Scientist: The target is the chaperone modulatory protein CbpM from Betaproteobacteria, possibly just one domain of it: MSEHEIKTQFTLEELARLCAVEQEWVVHHVEEGLLIAAAGEPRFTVTTLVRARRIRQIERDYDAVPELAALVADLLEELDARRSHSR

The starting nanobody, numbered sequentially along its chain, is: QVQLVESGGGSVQAGGSLRLSCAASGSISGFITLAWFRQAPGKGREGVAVIRLLTGEYDAVKGRFTISQDNAKNTLYLQMNSLKPEDTAMYYCAARGSGGRILRRYGGPGSYYWGQGTQVTVSS

Predicted starting complex, target first:
Amino acid sequence: MSEHEIKTQFTLEELARLCAVEQEWVVHHVEEGLLIAAAGEPRFTVTTLVRARRIRQIERDYDAVPELAALVADLLEELDARRSHSR
Amino acid sequence: QVQLVESGGGSVQAGGSLRLSCAASGSISGFITLAWFRQAPGKGREGVAVIRLLTGEYDAVKGRFTISQDNAKNTLYLQMNSLKPEDTAMYYCAARGSGGRILRRYGGPGSYYWGQGTQVTVSS
């Protein structure tokens, strides 16, 4: 698939919808430092979408507090990054 | 890193007005919160007005104060009307980015960036 056809930026409304959460959930997680809002509009990237879905899933599946879910998301992202660099 | 510089402070008689400005060295469009705080001698720093950029909410704790921004000029404003002696304080502009990762939250971005402050003195 061509990269110029891939949606890479999302509004608050779109991110919340794609994560099946309320917009307030997203706002709370950004304000707590658990998600990133990028400069410019739209404020959210595909990286944030992937992370937000991971956090939501961990919160729901394990009844985790947001900080713990975000820590697990951090660790998963670190593992993904090491896989790109291992050789 | 962003540097914030306040200006517009000074001495004014009660009932007067002042407009504070805060210039940023970088774009403020990437932040999630823009705010003014103040600190009177012997007191803690308290919030005065805030812009929550994700929701578009503008709020001020006093009806006499109005927060605004000019994103094209990277500038935050506080309009203060009907000033009272109790408004005497050092006023600070502040901006908050998003942190994004919990490990970095303890020592990384997501905290407020602070200006040096500008003194406002209201005489009776």
């Amino acid at each position: 698939m061509s990269e110029h056809e891939i949606k890479t930026q999302f509004t608050l409304e779109e991110l919340a919808r794609l994560c099946a959460v309320e917009q307030e959930w997203v706002v709370h997680h950004v304000e707590e430092g658990l998600l990133i809002a990028a400069a410019g509009e739209p404020r959210f990237t595909v990286t944030t979408l992937v992370r937000a879905r991971r956090i939501r899933q961990i919160e729901r599946d394990y009844d985790a507090v947001p900080e713990l879910a975000a820590l697990v998301a951090d660790l998963l992202e670190e593992l993904d990054a090491r896989r790109s660099h291992s050789r | 890193q962003v540097q914030l510089v306040e200006s517009g402070g000074g001495s004014v008689q009660a009932g007067g007005s002042l407009r504070l400005s805060c210039a940023a060295s970088g774009s403020i469009s990437g932040f999630i919160t823009l705010a003014w705080f103040r600190q009177a001698p012997g007191k803690g720093r308290e919030g005065v007005a805030v812009i929550r950029l994700l929701t578009g909410e503008y709020d001020a704790v006093k009806g006499r104060f109005t927060i605004s921004q000019d994103n094209a000029k990277n500038t935050l404003y506080l309009q203060m009307n009907s000033l009272k002696p109790e408004d005497t304080a050092m006023y600070y502009c502040a901006a908050r980015g998003s942190g994004g990762r919990i490990l970095r939250r303890y020592g990384g971005p997501g905290s407020y960036y602070w200006g040096q402050g500008t003194q406002v003195t209201v005489s009776s």

Colleague: All structures and binding changes here are computational predictions, not measurements.

Scientist: What does p.Gly100Ala do in the nanobody's CDR3?

Colleague: It is predicted to bind about the same, so the template stays. Gly100 makes backbone hydrogen bonds to the target's Gly33 and Arg51, while alanine only grazes Gly33. Those bonds appear dispensable.

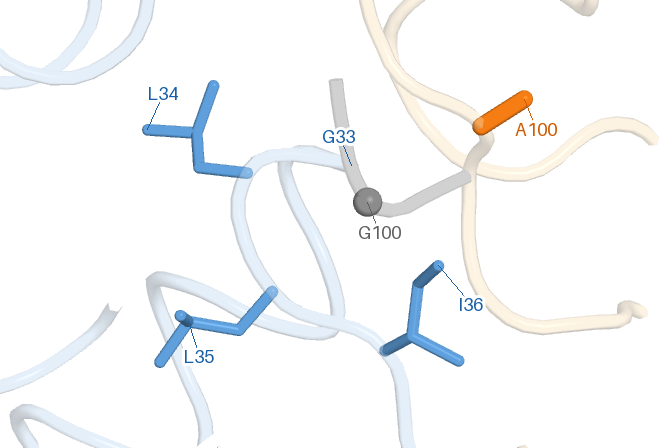
The p.Gly100Ala site with target Gly33, Leu34, Leu35 and Ile36, showing the old side chain in gray, the new in orange and target residues in blue. Throughout, dashed lines are the polar contacts of just the one model drawn; the discussion ignores those that don't recur across predictions.

Scientist: How about p.Arg52Lys + p.Leu103Asn?

Colleague: The pair is computed to be neutral and is not kept. In CDR2, Arg52 loses its salt bridge to target Glu31. In CDR3, position 103 gives up packing against target Leu71 and a backbone hydrogen bond to Asp74. Neither replacement finds a lasting partner, and the binder's Thr55 and Ile102 also lose contacts. These losses leave the unchanged result unexplained.

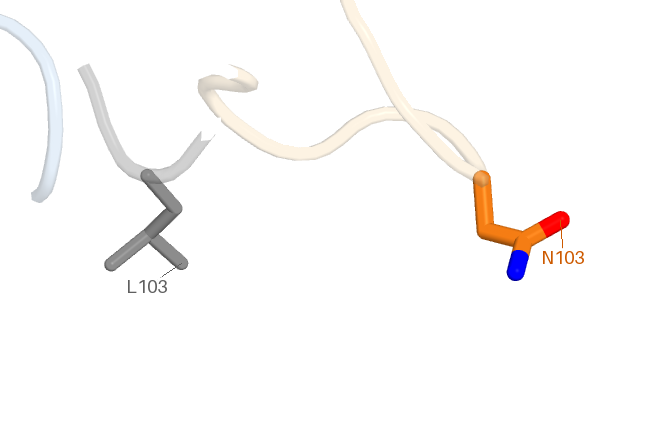
The p.Leu103Asn site, with the old binder laid onto the new pose and no target residue near enough to draw.

Scientist: And p.Phe31Val, in CDR1?

Colleague: That is predicted to bind far worse, and we drop it. Phe31 hydrogen-bonds to target Arg43 through its backbone, but with valine the nanobody cannot be placed reliably. Branching so close to the backbone may disturb the loop's shape.

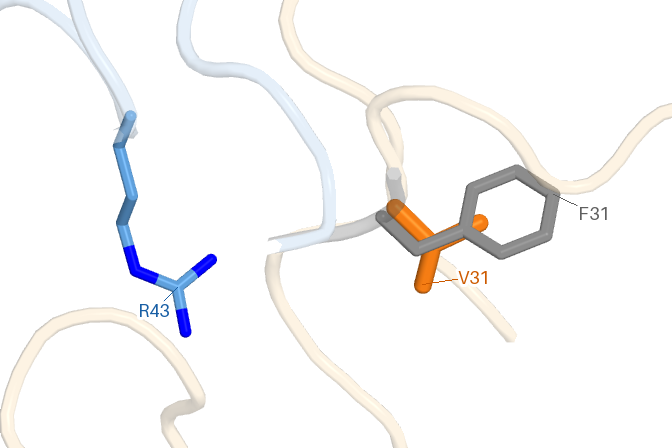
The p.Phe31Val site with target Arg43.

Scientist: What happens with p.Leu54Phe?

Colleague: It is computed to be strongly unfavorable, so leucine stays. This CDR2 residue nestles against the target's Val27, Val30 and Arg43, and the variant has no dependable pose. Phenylalanine is also hydrophobic, but its rigid ring may not fit that space.

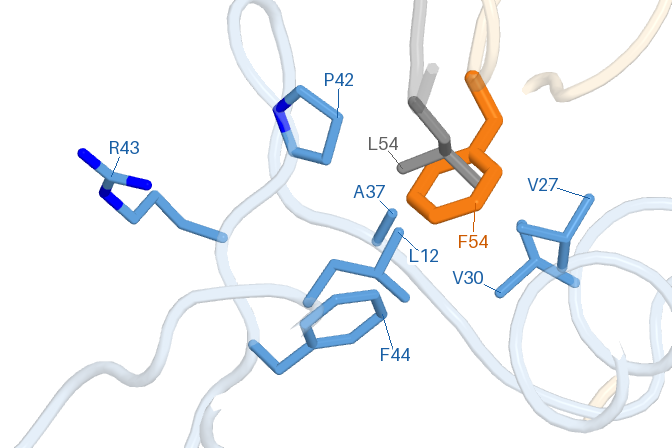
The p.Leu54Phe site with target residues including Val27, Val30 and Arg43.

Scientist: What about p.Gly100Leu?

Colleague: This variant is predicted to bind better and becomes the template. In place of glycine's backbone bonds, leucine packs against target Leu34, Leu35, Ile36 and Arg51. It probably covers a hydrophobic patch that alanine is too short to reach. Nearby, the binder's Arg101 swaps a salt bridge with target Glu77 for one with Glu67 and leaves Asp74, while the binder's Ile102 comes off target Ala70.

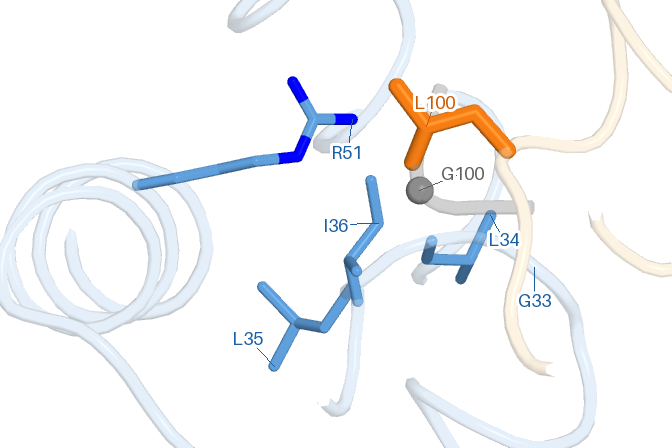
The p.Gly100Leu site with target Gly33, Leu34, Leu35, Ile36 and Arg51.

Scientist: How does p.Phe31Leu fare on that template?

Colleague: It is computed to be favorable, and we carry it forward alongside Leu100. The backbone bond to target Arg43 is present before and after, so the contacts do not explain the gain. Leucine, which branches farther out than valine, may simply suit the loop.

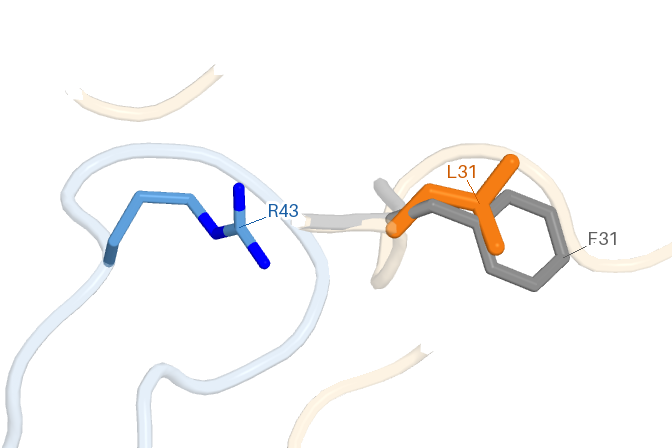
The p.Phe31Leu site with target Arg43.

Scientist: What does p.Arg104Leu do in CDR3?

Colleague: The mutant is predicted to bind much worse and is discarded. Arg104 only brushes target Glu31, Glu32 and Gly33, yet without it no convincing complex emerges. Its positive charge may matter near those glutamates even without close contact.

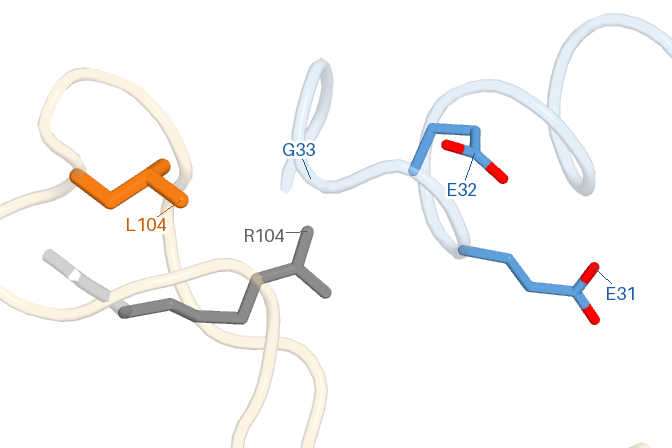
The p.Arg104Leu variant laid onto the earlier design's pose, with target Glu31, Glu32 and Gly33.

Scientist: And p.Leu31Trp?

Colleague: Tryptophan is computed to be unfavorable, so the template keeps Leu31. The backbone bond to target Arg43 survives, leaving no lost contact to blame. Since leucine outperforms both aromatic residues, a moderate size may suit this position.

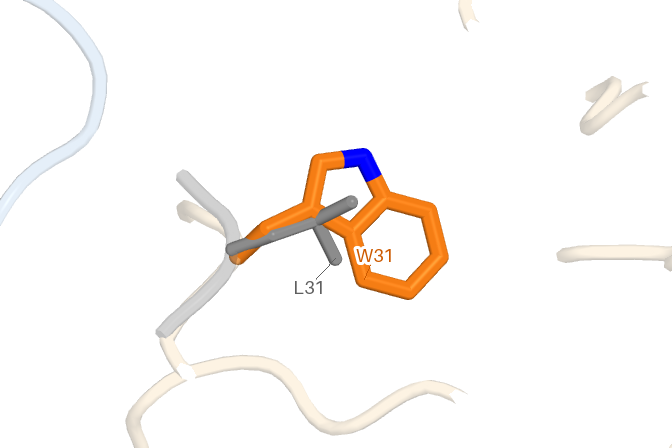
The p.Leu31Trp site, with no target residue near enough to draw.

Scientist: Where does p.Arg52Pro lead?

Colleague: To a design predicted to bind far worse, which we set aside. In the current template, Arg52 forms salt bridges with both Glu24 and Glu31 on a target helix. With proline, the binding pose is uncertain. It removes the charge and constrains the backbone, and either could be responsible.

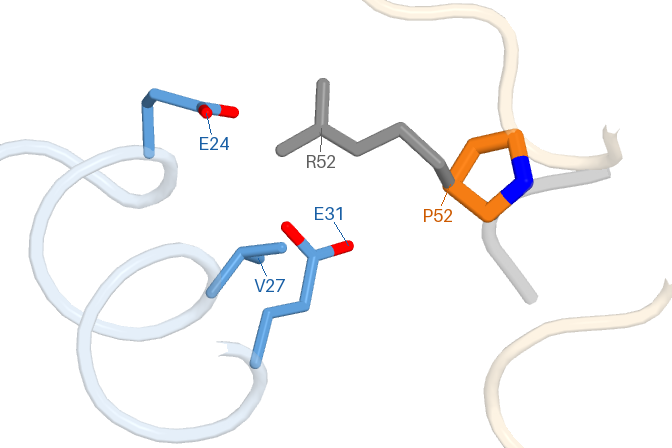
The p.Arg52Pro variant laid onto the earlier design's pose, with target Glu24, Val27 and Glu31.

Scientist: What about p.Gly30Trp in CDR1?

Colleague: That step is computed to be highly unfavorable, and glycine stays. Gly30's backbone bond to target Arg43 gives way to glancing contact with target Ile36 through Ala39. The binder also loses Leu31's bond to Arg43, Arg52's bridge to Glu24 and Leu54's packing against Ala37. New backbone bonds from its Ser29 to target Ala39 and its Leu53 to Arg43 do not compensate. The bulky ring seems to displace the loop.

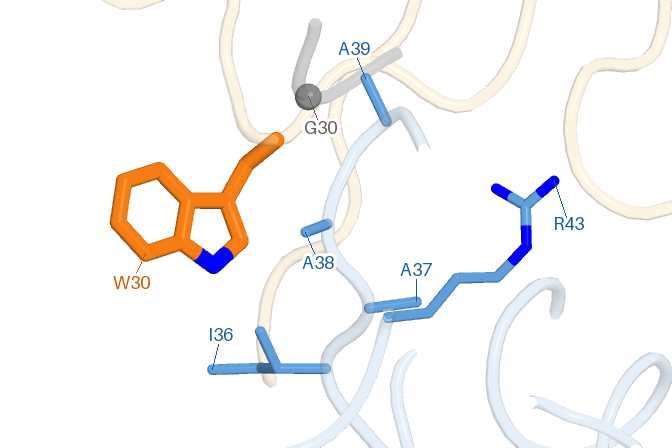
The p.Gly30Trp site with target Ile36, Ala37, Ala38, Ala39 and Arg43.

Scientist: How do p.Leu100Gln + p.Arg101Gln behave together?

Colleague: The double mutant is predicted to bind much worse and is not retained. Leu100 covers the target's hydrophobic patch. Arg101, in this template, forms a salt bridge with target Glu32, bonds backbone to backbone with Gly33 and rests against Gly33 and Leu34. The glutamines yield no trustworthy pose. Lost hydrophobicity or lost charge could explain that, and this step cannot separate them.

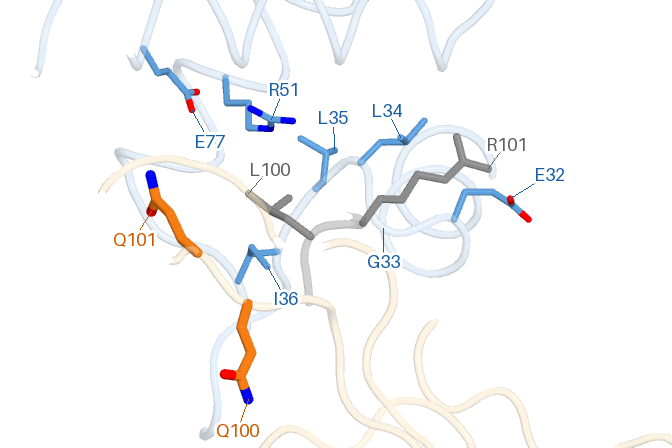
The p.Leu100Gln + p.Arg101Gln variant laid onto the earlier design's pose, with target residues including Glu32, Leu34, Ile36 and Arg51.

Scientist: And p.Gly30Asn + p.Leu100Val?

Colleague: The combination is computed to be very unfavorable, leaving the template unchanged. The pose becomes unreliable, so neither Gly30's bond to target Arg43 nor Leu100's packing has a clear counterpart. Asparagine might crowd CDR1, or valine might fall short of the patch, but neither can be blamed alone.

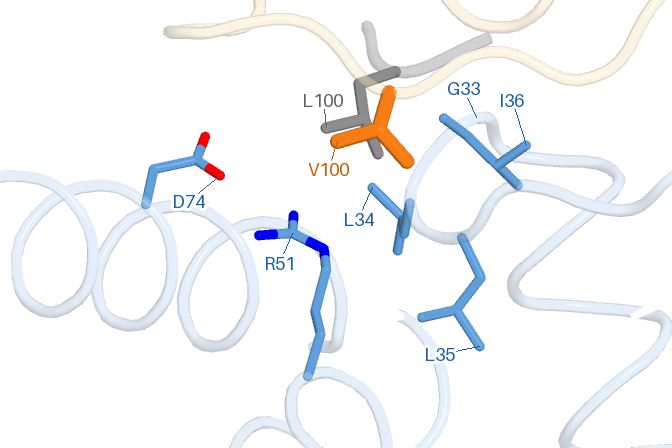
The p.Leu100Val site with target residues including Leu34, Leu35, Ile36 and Arg51.

Scientist: What does p.Arg52Asn give?

Colleague: It is predicted to bind far worse, so Arg52 remains. An interface with salt bridges to target Glu24 and Glu31 gives way to no well-defined arrangement. Asparagine and proline are both short and uncharged, whereas lysine was tolerated in a double mutant on the starting design. That suggests a long, positive side chain matters here, even without a persistent salt bridge.

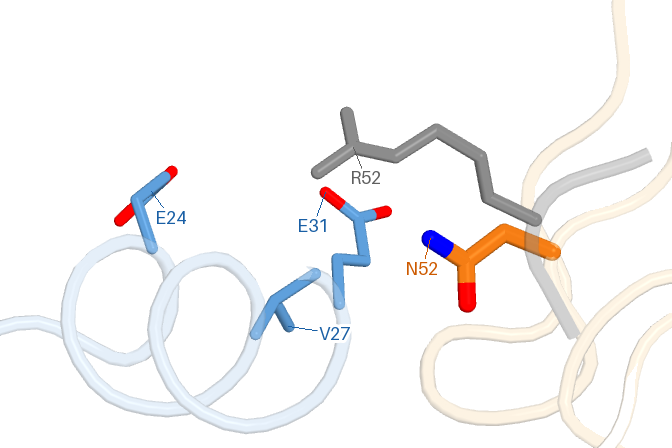
The p.Arg52Asn site with target Glu24, Val27 and Glu31.

Scientist: How about p.Arg96Ile in CDR3?

Colleague: This mutation is computed to be strongly unfavorable and is dropped. Arg96 only skims target Glu31 in the template, and isoleucine makes no lasting contact. The nanobody shifts, and its Leu54 leaves target Ala37. The arginine may help orient the binder through its charge or by supporting the loop.

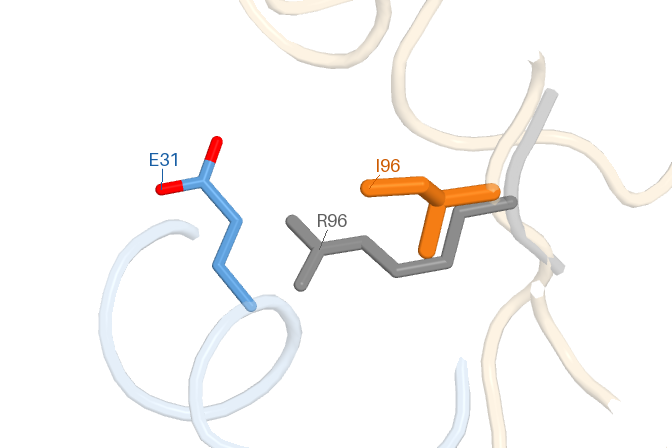
The p.Arg96Ile site with target Glu31.

Scientist: And p.Gly30Ile?

Colleague: The variant is predicted to bind worse, so we keep glycine. The backbone bond to target Arg43 holds, but the binder's Leu54 again loses target Ala37. Isoleucine costs less than tryptophan, which fits a position with little room for a side chain.

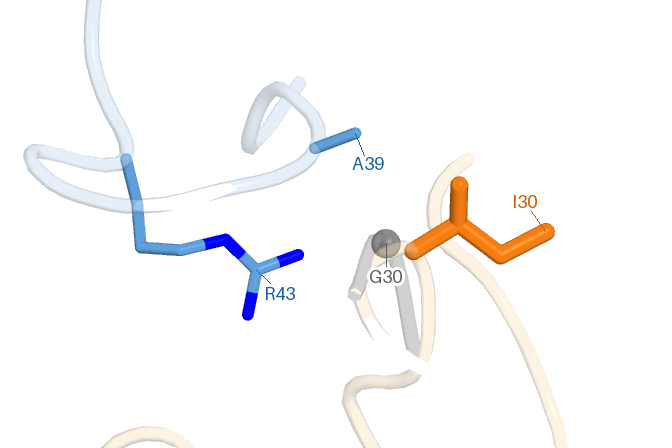
The p.Gly30Ile site with target Ala39 and Arg43.

Scientist: What comes of p.Leu100His?

Colleague: Histidine is computed to be very unfavorable, and Leu100 stays. Where leucine lies against target Leu34, Leu35, Ile36 and Arg51, histidine gives no credible docked structure. A polar ring probably matches that greasy surface poorly. Because glycine and alanine are tolerated, an ill-fitting side chain seems costlier than leaving the patch uncovered.

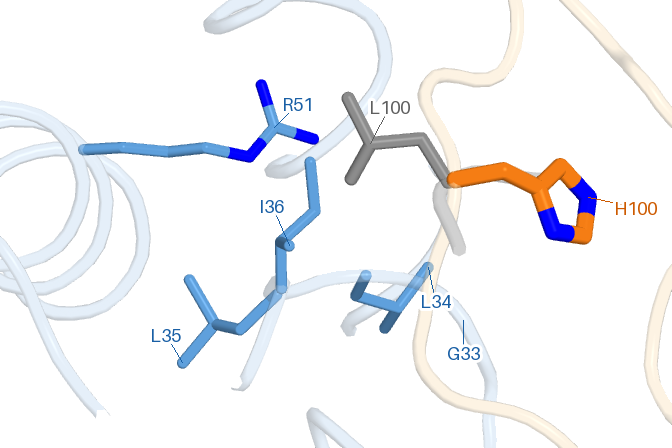
The p.Leu100His site with target Gly33, Leu34, Leu35, Ile36 and Arg51.

Scientist: What about p.Thr55Leu + p.Gly107Arg?

Colleague: Together they are predicted to bind better, and both enter the template. In CDR2, Thr55 touches target Val27, while the longer leucine also reaches Gln23. Position 107 in CDR3 has no stable target contact as either glycine or arginine. The binder's Leu103 gains packing against target Leu34, Ala70 and Leu71, as Arg101 comes off Leu34. Broader packing may explain the gain, but neither mutation is tested alone.

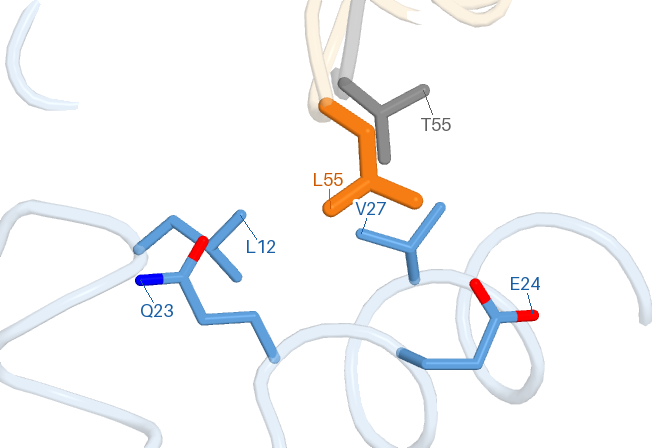
The p.Thr55Leu site with target Leu12, Gln23, Glu24 and Val27.

Scientist: Which design comes out best overall?

Colleague: The one carrying p.Phe31Leu + p.Thr55Leu + p.Gly100Leu + p.Gly107Arg. It is predicted to bind far better than the start, with a confidently modelled interface. Its sequence is: QVQLVESGGGSVQAGGSLRLSCAASGSISGLITLAWFRQAPGKGREGVAVIRLLLGEYDAVKGRFTISQDNAKNTLYLQMNSLKPEDTAMYYCAARGSGLRILRRYRGPGSYYWGQGTQVTVSS

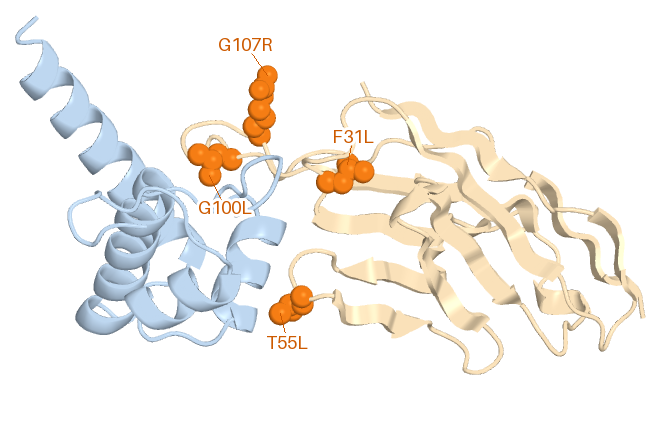
The whole final complex, with the target in pale blue, the binder in pale orange and side chains that differ from the start as orange spheres.

Scientist: So what does this target want from a binder?

Colleague: The predictions favor aliphatic packing flanked by positive charge. The binder's Leu100 covers target Leu34, Leu35 and Ile36, and its Leu54 fits against Val27, Val30, Ala37 and Arg43. The binder's Ile32, Leu55 and Leu103 extend the packing over the target's helices, though their individual contributions are untested.

They also favor a long, basic residue at binder position 52, facing target Glu24 and Glu31, and keeping Arg96 and Arg104 despite their sparse contacts. The binder's Arg101 pairs with target Glu32 and Glu67, but is never mutated alone. In CDR1, Gly30 and Leu31 are preferred, both holding target Arg43 through their backbones.

The changes to avoid, by these predictions, are bulk at binder position 30, valine or tryptophan at 31, phenylalanine at 54, histidine at 100, and uncharged replacements for the arginines at 52, 96 and 104.